The binder covers a largely nonpolar surface on a cystatin domain-containing protein from Pseudo-nitzschia: the N-terminal segment, a valine-rich hairpin and a neighbouring proline–histidine pair.

Target sequence: MVITGGHSESKRVIPPQIQELANRIKPQLDERYGGGDDDDGDAGQGNSSNNFGGVVYEVLEYRQQVVAGMVYHFKIRFGEAVDDCLHVKVFQPLPHTGEGPTIMAHQRATLQDPLKIL

Starting design, a 64-residue helical minibinder: PPSPEAAAGLGAELMDILARYSPAEARRLFDRVIAKYRGSISDEERRAFTEWFRNAVEALEELQ

Predicted structure:
């Protein structure tokens, strides 16, 4: 991955296109982190301590780094609890590839945790 | 007619500009480079590269 600069400082003003980008990766987060709604059907222990997959999905902060494309780190709130929060690293390739954004890493966090580089 | 090779070449050239020049110089060079590829990339690709490059230059300026 070609890197041209460092990561920006964390930003709390979220332009609509940044929230839209986070929305585009939500299906990948559903697969990797949550499982959508409560998965505790008849399967026993599921993700019952995890509120991911509800109606809440809001970018609170983001950071970006110029590469061949762009790398973003998002701090995303997905519920009412203080630890209903994710840090997510996303790669958006250059336009000519035709590829959309993909998740590179994610980590559960709290609202108080500073947005970390993953 | 648009070609994938030209679009990849444009991307590589723009990355080189961002690595080698100041943000102000990079903005000036962009117009020349995009004009060189205009017949070889689609209008959609041109707009996407323009938007990406603008965002990239702004991000680099914030690090100065």

Every structure and binding effect here comes from computation, not experiment. Each candidate changes the best binder so far, called the incumbent.

## Candidate 1

With methionine in place of Ala8, isoleucine in place of Met15 and phenylalanine in place of Leu60, predicted binding is far worse than the incumbent's. Met15 originally lies against target Val2, Val67 and Ala68, and Leu60 against target Thr4 and Val66. No reliable pose emerges, so shape may matter as well as hydrophobicity.

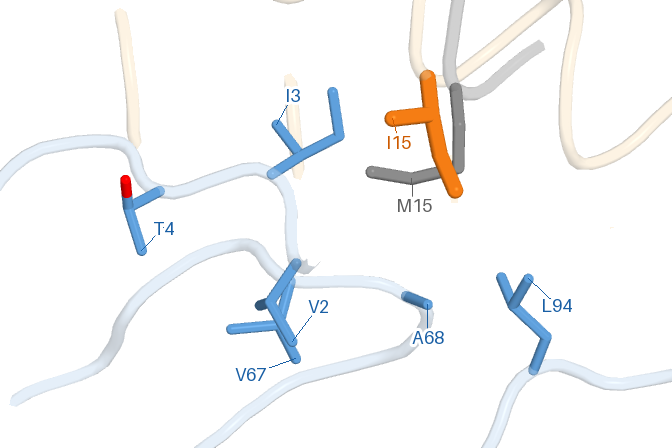
Isoleucine in place of Met15 near target Val2, Val67 and Ala68, with the old side chain gray, the new orange and the target blue. The close-ups each come from a single predicted structure, whose polar contacts are dashed; the text counts only contacts that most of the models share.

## Candidate 2

Tyrosine in place of Gly11, histidine in place of Trp52 and isoleucine in place of Ala59 are predicted to lower affinity sharply. Trp52 hydrogen-bonds to the target's Gly69 backbone and covers its Leu94. The smaller histidine may not manage both, though its placement is uncertain.

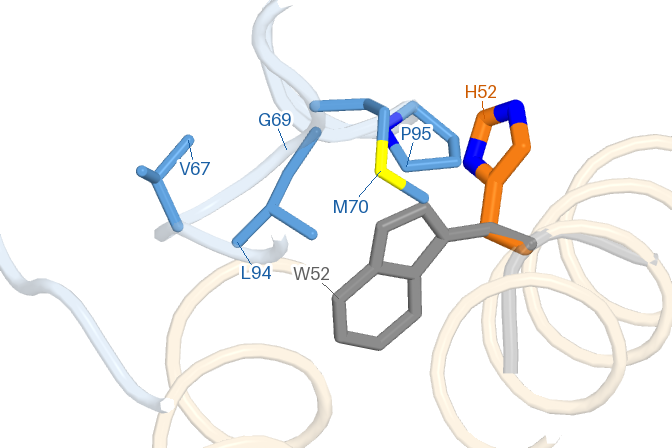
Histidine in place of Trp52, overlaid on the incumbent's pose near target Gly69 and Leu94.

## Candidate 3

If the binder takes on serine in place of Gly11, aspartate in place of Ala19 and arginine in place of Glu62, engagement is expected to suffer badly. Glu62 forms a salt bridge with target Lys11, which arginine could repel, but no dependable pose confirms this.

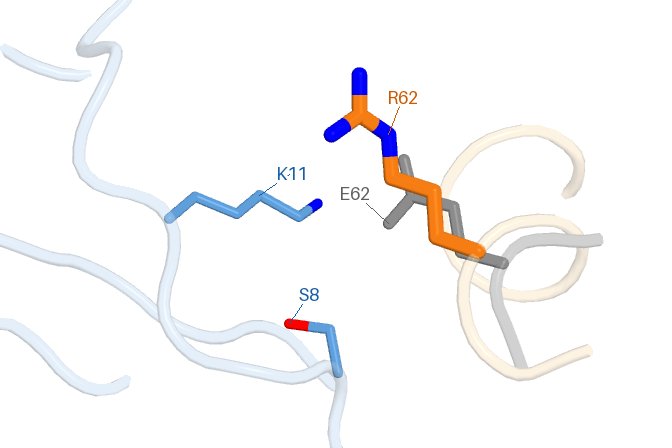
Arginine in place of Glu62, beside target Ser8 and Lys11.

## Candidate 4

What alanine in place of Gly11, tryptophan in place of Ala48 and tyrosine in place of Phe49 do to predicted binding is weaken it greatly. Ala48 and Phe49 both rest on target Pro95. The new arrangement is unresolved, but two large rings may crowd that proline.

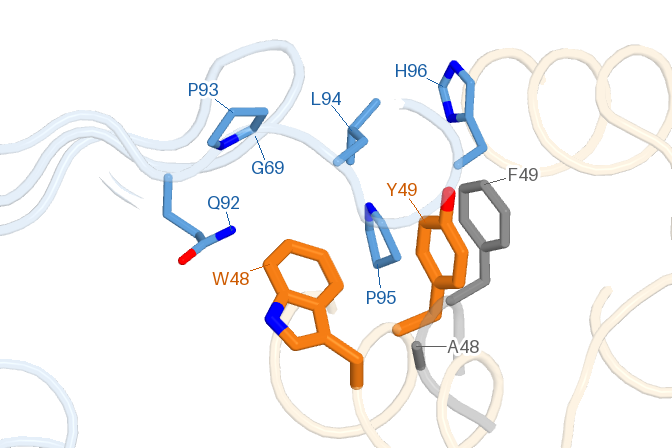
Tryptophan in place of Ala48 and tyrosine in place of Phe49, near target Pro95 and His96.

## Candidate 5

The modelled effect of threonine in place of Met15, isoleucine in place of Trp52 and aspartate in place of Glu62 is strongly negative. No convincing complex results. Isoleucine cannot supply tryptophan's hydrogen bond, and the other replacements may fall short of the target's hairpin and Lys11.

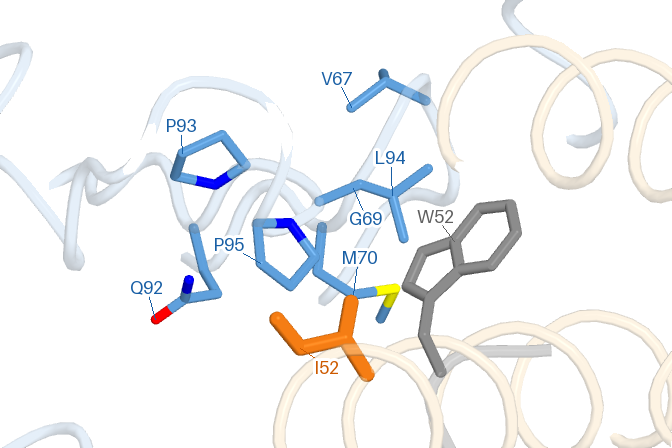
Isoleucine in place of Trp52, near target Gly69 and Leu94.

## Candidate 6

With tyrosine in place of Met15, glutamine in place of Leu18 and arginine in place of Glu62, computed binding is much worse. Leu18 only grazes target Thr4 and Val66. The new contacts are unknown, but charge reversal opposite target Lys11 is again a suspect.

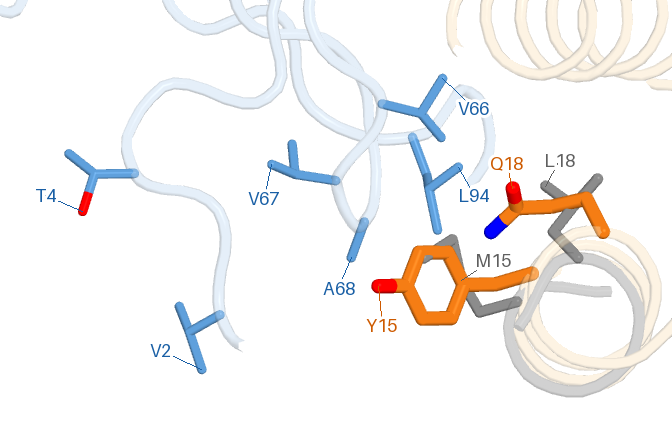
Tyrosine in place of Met15 and glutamine in place of Leu18, near target Val66 and Val67.

## Candidate 7

Arginine in place of Ala56, serine in place of Ala59 and methionine in place of Glu62 are predicted to cut affinity steeply. The alanines sit against target Val66 and Gln64, respectively. Placement becomes unreliable, perhaps because arginine crowds a nonpolar spot and methionine cannot keep the salt bridge.

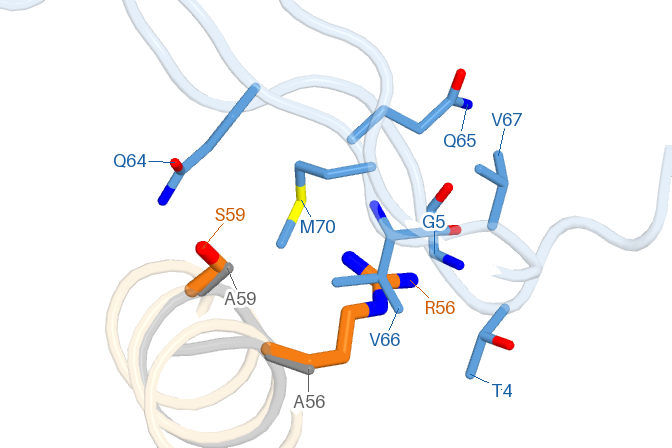
Arginine in place of Ala56 and serine in place of Ala59, overlaid on the incumbent's pose near target Gln64 and Val66.

## Candidate 8

If the binder takes on threonine in place of Ala7, tyrosine in place of Met15 and serine in place of Leu18, modelled engagement is impaired. Thr7 still meets target His96, but Tyr15 trades target Val2 for Val66, Ser18 makes no lasting contact, and binder Leu60 loses target Thr4. A looser hold on the N-terminal segment may explain the decline.

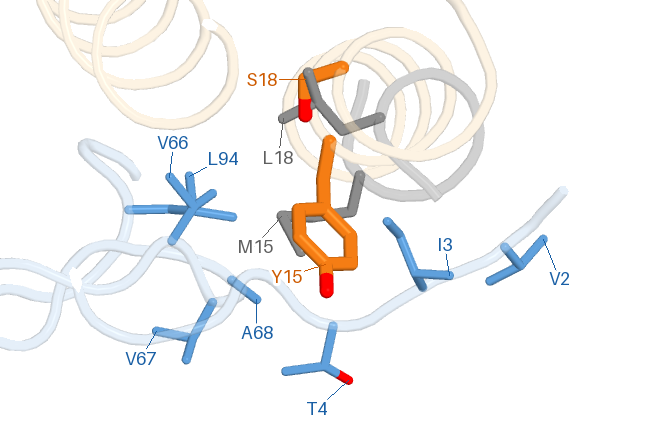
Tyrosine in place of Met15 and serine in place of Leu18, near target Val2, Thr4 and Val66.

## Candidate 9

Alanine in place of Leu18, glycine in place of Ala48 and leucine in place of Ala56 greatly weaken predicted binding. The pose is uncertain. Glycine may loosen the third helix beside target Pro95, and leucine may be too large against target Val66.

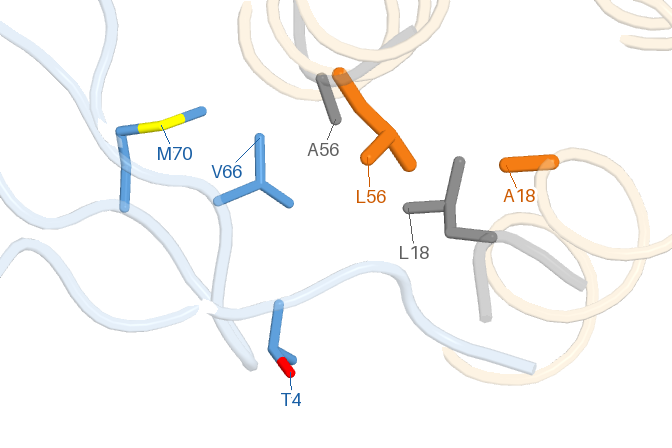
Leucine in place of Ala56 and alanine in place of Leu18, near target Thr4, Val66 and Met70.

## Candidate 10

The predicted effect of lysine in place of Ala8, glutamate in place of Ala19 and aspartate in place of Phe49 is positive, and all three carry forward. The longer Lys8 and Glu19 reach target His96 and Val2, respectively. Asp49 keeps target Pro95 but releases His96, which binder Glu45 now meets, while binder Trp52 gains target Pro95. Polar neighbours may suit the histidine, though no change can be credited alone.

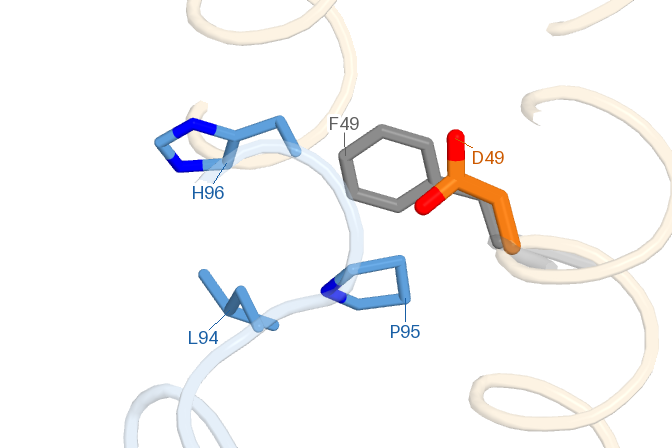
Aspartate in place of Phe49, beside target Pro95 and His96.

## Candidate 11

With methionine in place of Leu18, phenylalanine in place of Glu19 and serine in place of Asp49, predicted binding falls far below the new incumbent's. The acidic side chains touching target Val2 and Pro95 are gone, but without a trustworthy pose the cause stays open.

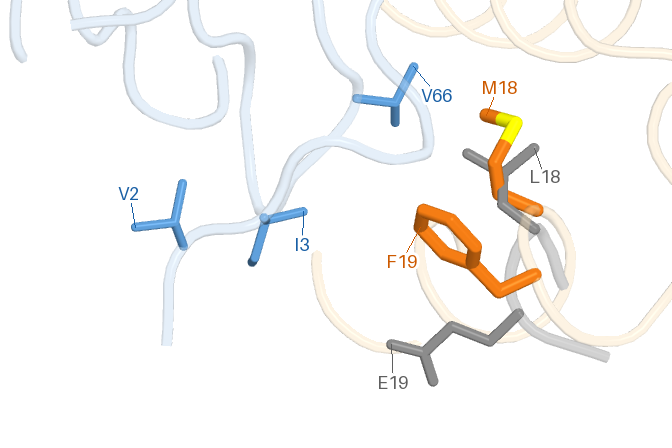
Phenylalanine in place of Glu19 and methionine in place of Leu18, near target Val2 and Val66.

## Candidate 12

Glutamate in place of Met15, leucine in place of Tyr21 and alanine in place of Leu63 sharply lower computed affinity. Tyr21 has no regular target contact. The pose is unresolved, but a charge probably suits target Val67 and Ala68 poorly, and alanine would cover less of target Gly5 and Gly6.

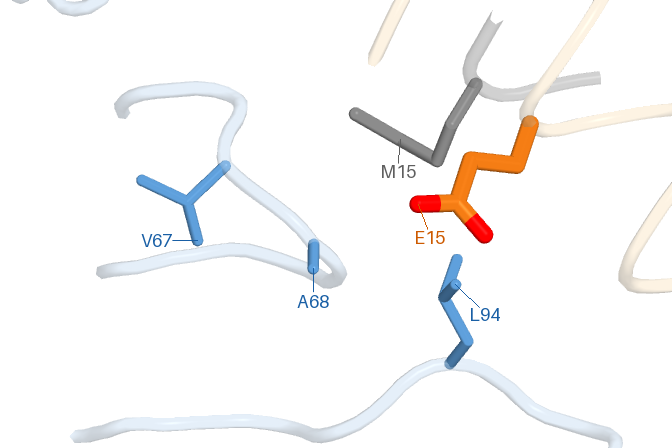
Glutamate in place of Met15, near target Val67 and Ala68.

## Candidate 13

If the binder takes on asparagine in place of Lys8, glutamine in place of Glu19 and leucine in place of Glu62, engagement is expected to be severely impaired. The original residues meet target His96, Val2 and Lys11, respectively. Losing the salt bridge may contribute, though the new contacts cannot be assigned.

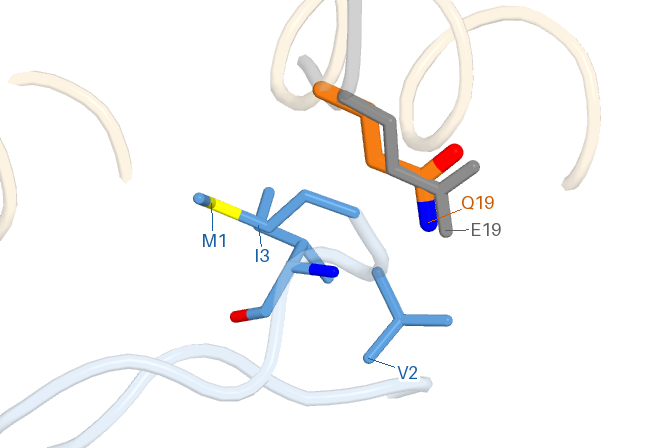
Glutamine in place of Glu19, beside target Met1, Val2 and Ile3.

## Candidate 14

What lysine in place of Met15, valine in place of Leu18 and glutamate in place of Leu63 do to modelled binding is weaken it drastically. No clear pose remains, plausibly because charges replace the nonpolar cover on the target's hairpin tip and glycine pair.

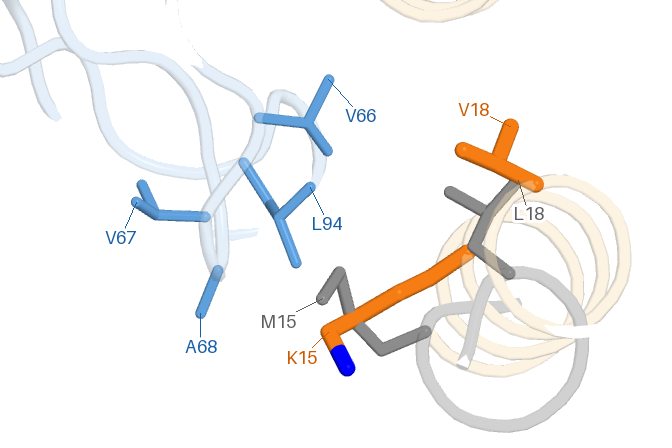
Lysine in place of Met15 and valine in place of Leu18, near target Val66, Val67 and Ala68.

## Candidate 15

The computed effect of glutamate in place of Lys8, aspartate in place of Leu18 and methionine in place of Glu19 is heavily negative. Placement is doubtful. Reversing the charge beside target His96 and bringing a carboxylate near target Val66 could both be costly.

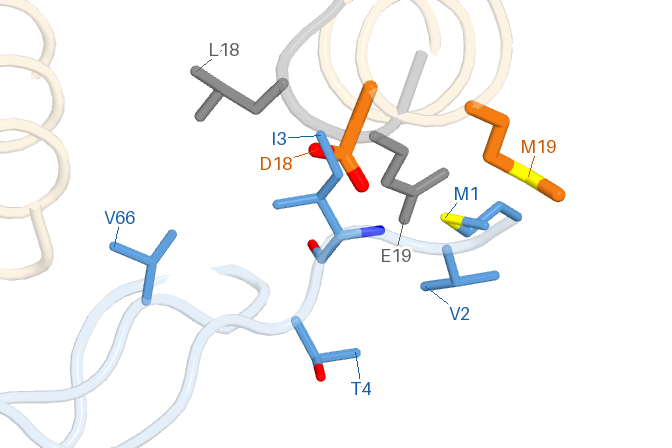
Aspartate in place of Leu18 and methionine in place of Glu19, overlaid on the incumbent's pose near target Val2 and Val66.

## Candidate 16

With aspartate in place of Glu45 and glutamine in place of both Trp52 and Glu62, predicted binding is far worse. Glu45 touches target Pro95 and His96, and Trp52 spans target Gly69, Leu94 and Pro95. No reliable complex appears, probably because glutamine replaces neither a broad ring nor a charge.

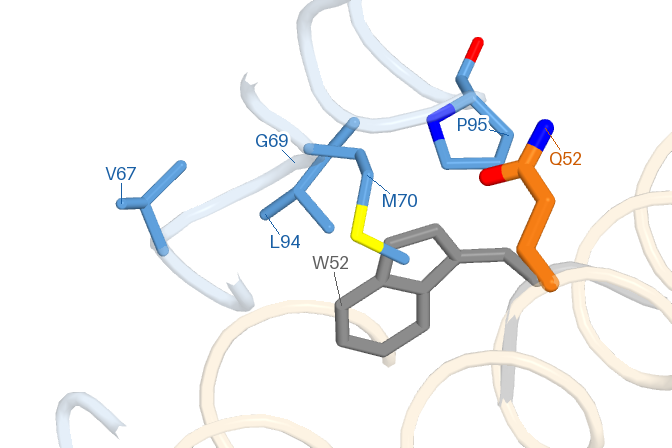
Glutamine in place of Trp52, overlaid on the incumbent's pose near target Gly69, Leu94 and Pro95.

## Candidate 17

Alanine in place of Gly11, glutamate in place of Arg38 and valine in place of Ala59 are predicted to enhance affinity, and all three carry forward. Ala11 settles against target His96, and Val59 touches target Val66 as well as Gln64. Binder Asn55 gains a hydrogen bond to that glutamine, while Asp49 leaves target Pro95 and Glu38 stays off the interface. Modest added bulk may fill gaps. Ala11 also appears in candidate 4, so its context evidently matters.

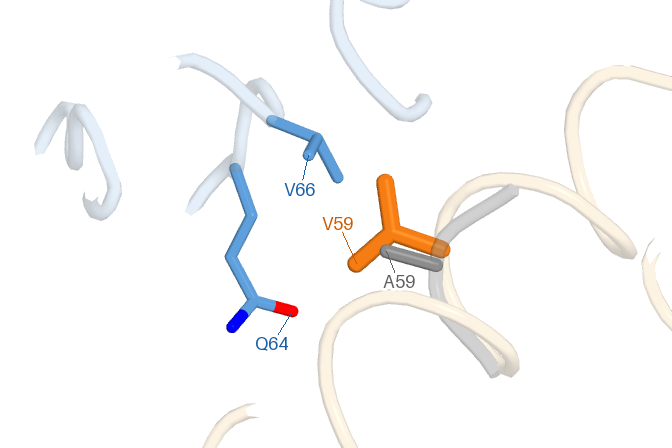
Valine in place of Ala59, beside target Gln64 and Val66.

## Candidate 18

If the binder takes on valine in place of Ile17, glutamate in place of Leu29 and asparagine in place of Glu45, predicted engagement is roughly preserved, and the incumbent stays. Only position 45 touches the target, at His96 before and after. That histidine trades binder Lys8 and Ala11 for Pro2, Leu10 and a backbone hydrogen bond with Ala7, perhaps offsetting binder Asn55's lost hydrogen bond.

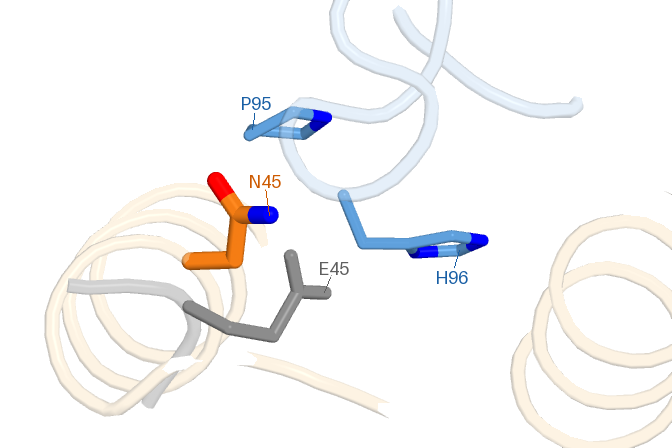
Asparagine in place of Glu45, beside target Pro95 and His96.

## What the target wants

Candidate 17 is the best overall, with a confidently modelled interface and far better predicted binding than the start.

Final sequence: PPSPEAAKGLAAELMDILERYSPAEARRLFDRVIAKYEGSISDEERRADTEWFRNAVEVLEELQ

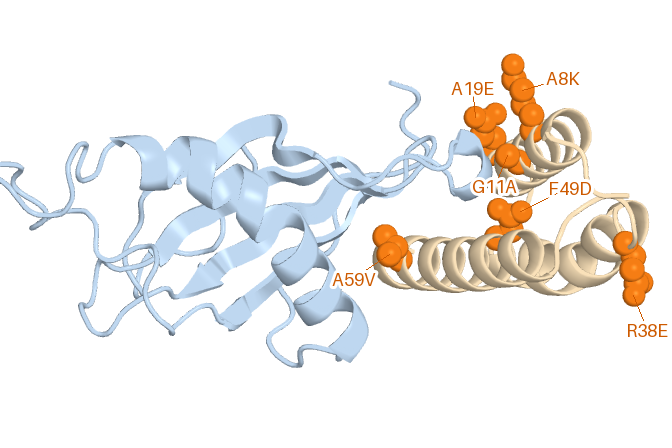
The final complex, with the target pale blue, the binder pale orange and side chains that differ from the start as orange spheres.

Because changes come in threes, individual preferences are inferred. The predictions favor binder Trp52 spanning target Gly69, Leu94 and Pro95, and binder Glu62 paired with target Lys11. They favor nonpolar cover from binder Met15 on the hairpin tip and from Leu60 and Leu63 along the N-terminal segment. Compact binder residues suit the close approaches: Ala48 at the proline, and Ala56 and Val59 at target Val66, with Asn55 bonding to target Gln64. Target His96 accepts varied neighbours, here binder Lys8, Ala11 and Glu45.

The predictions disfavor combinations that shrink binder Trp52, replace Glu62, enlarge Ala48 or Ala56, or put charges at binder positions 15 and 63.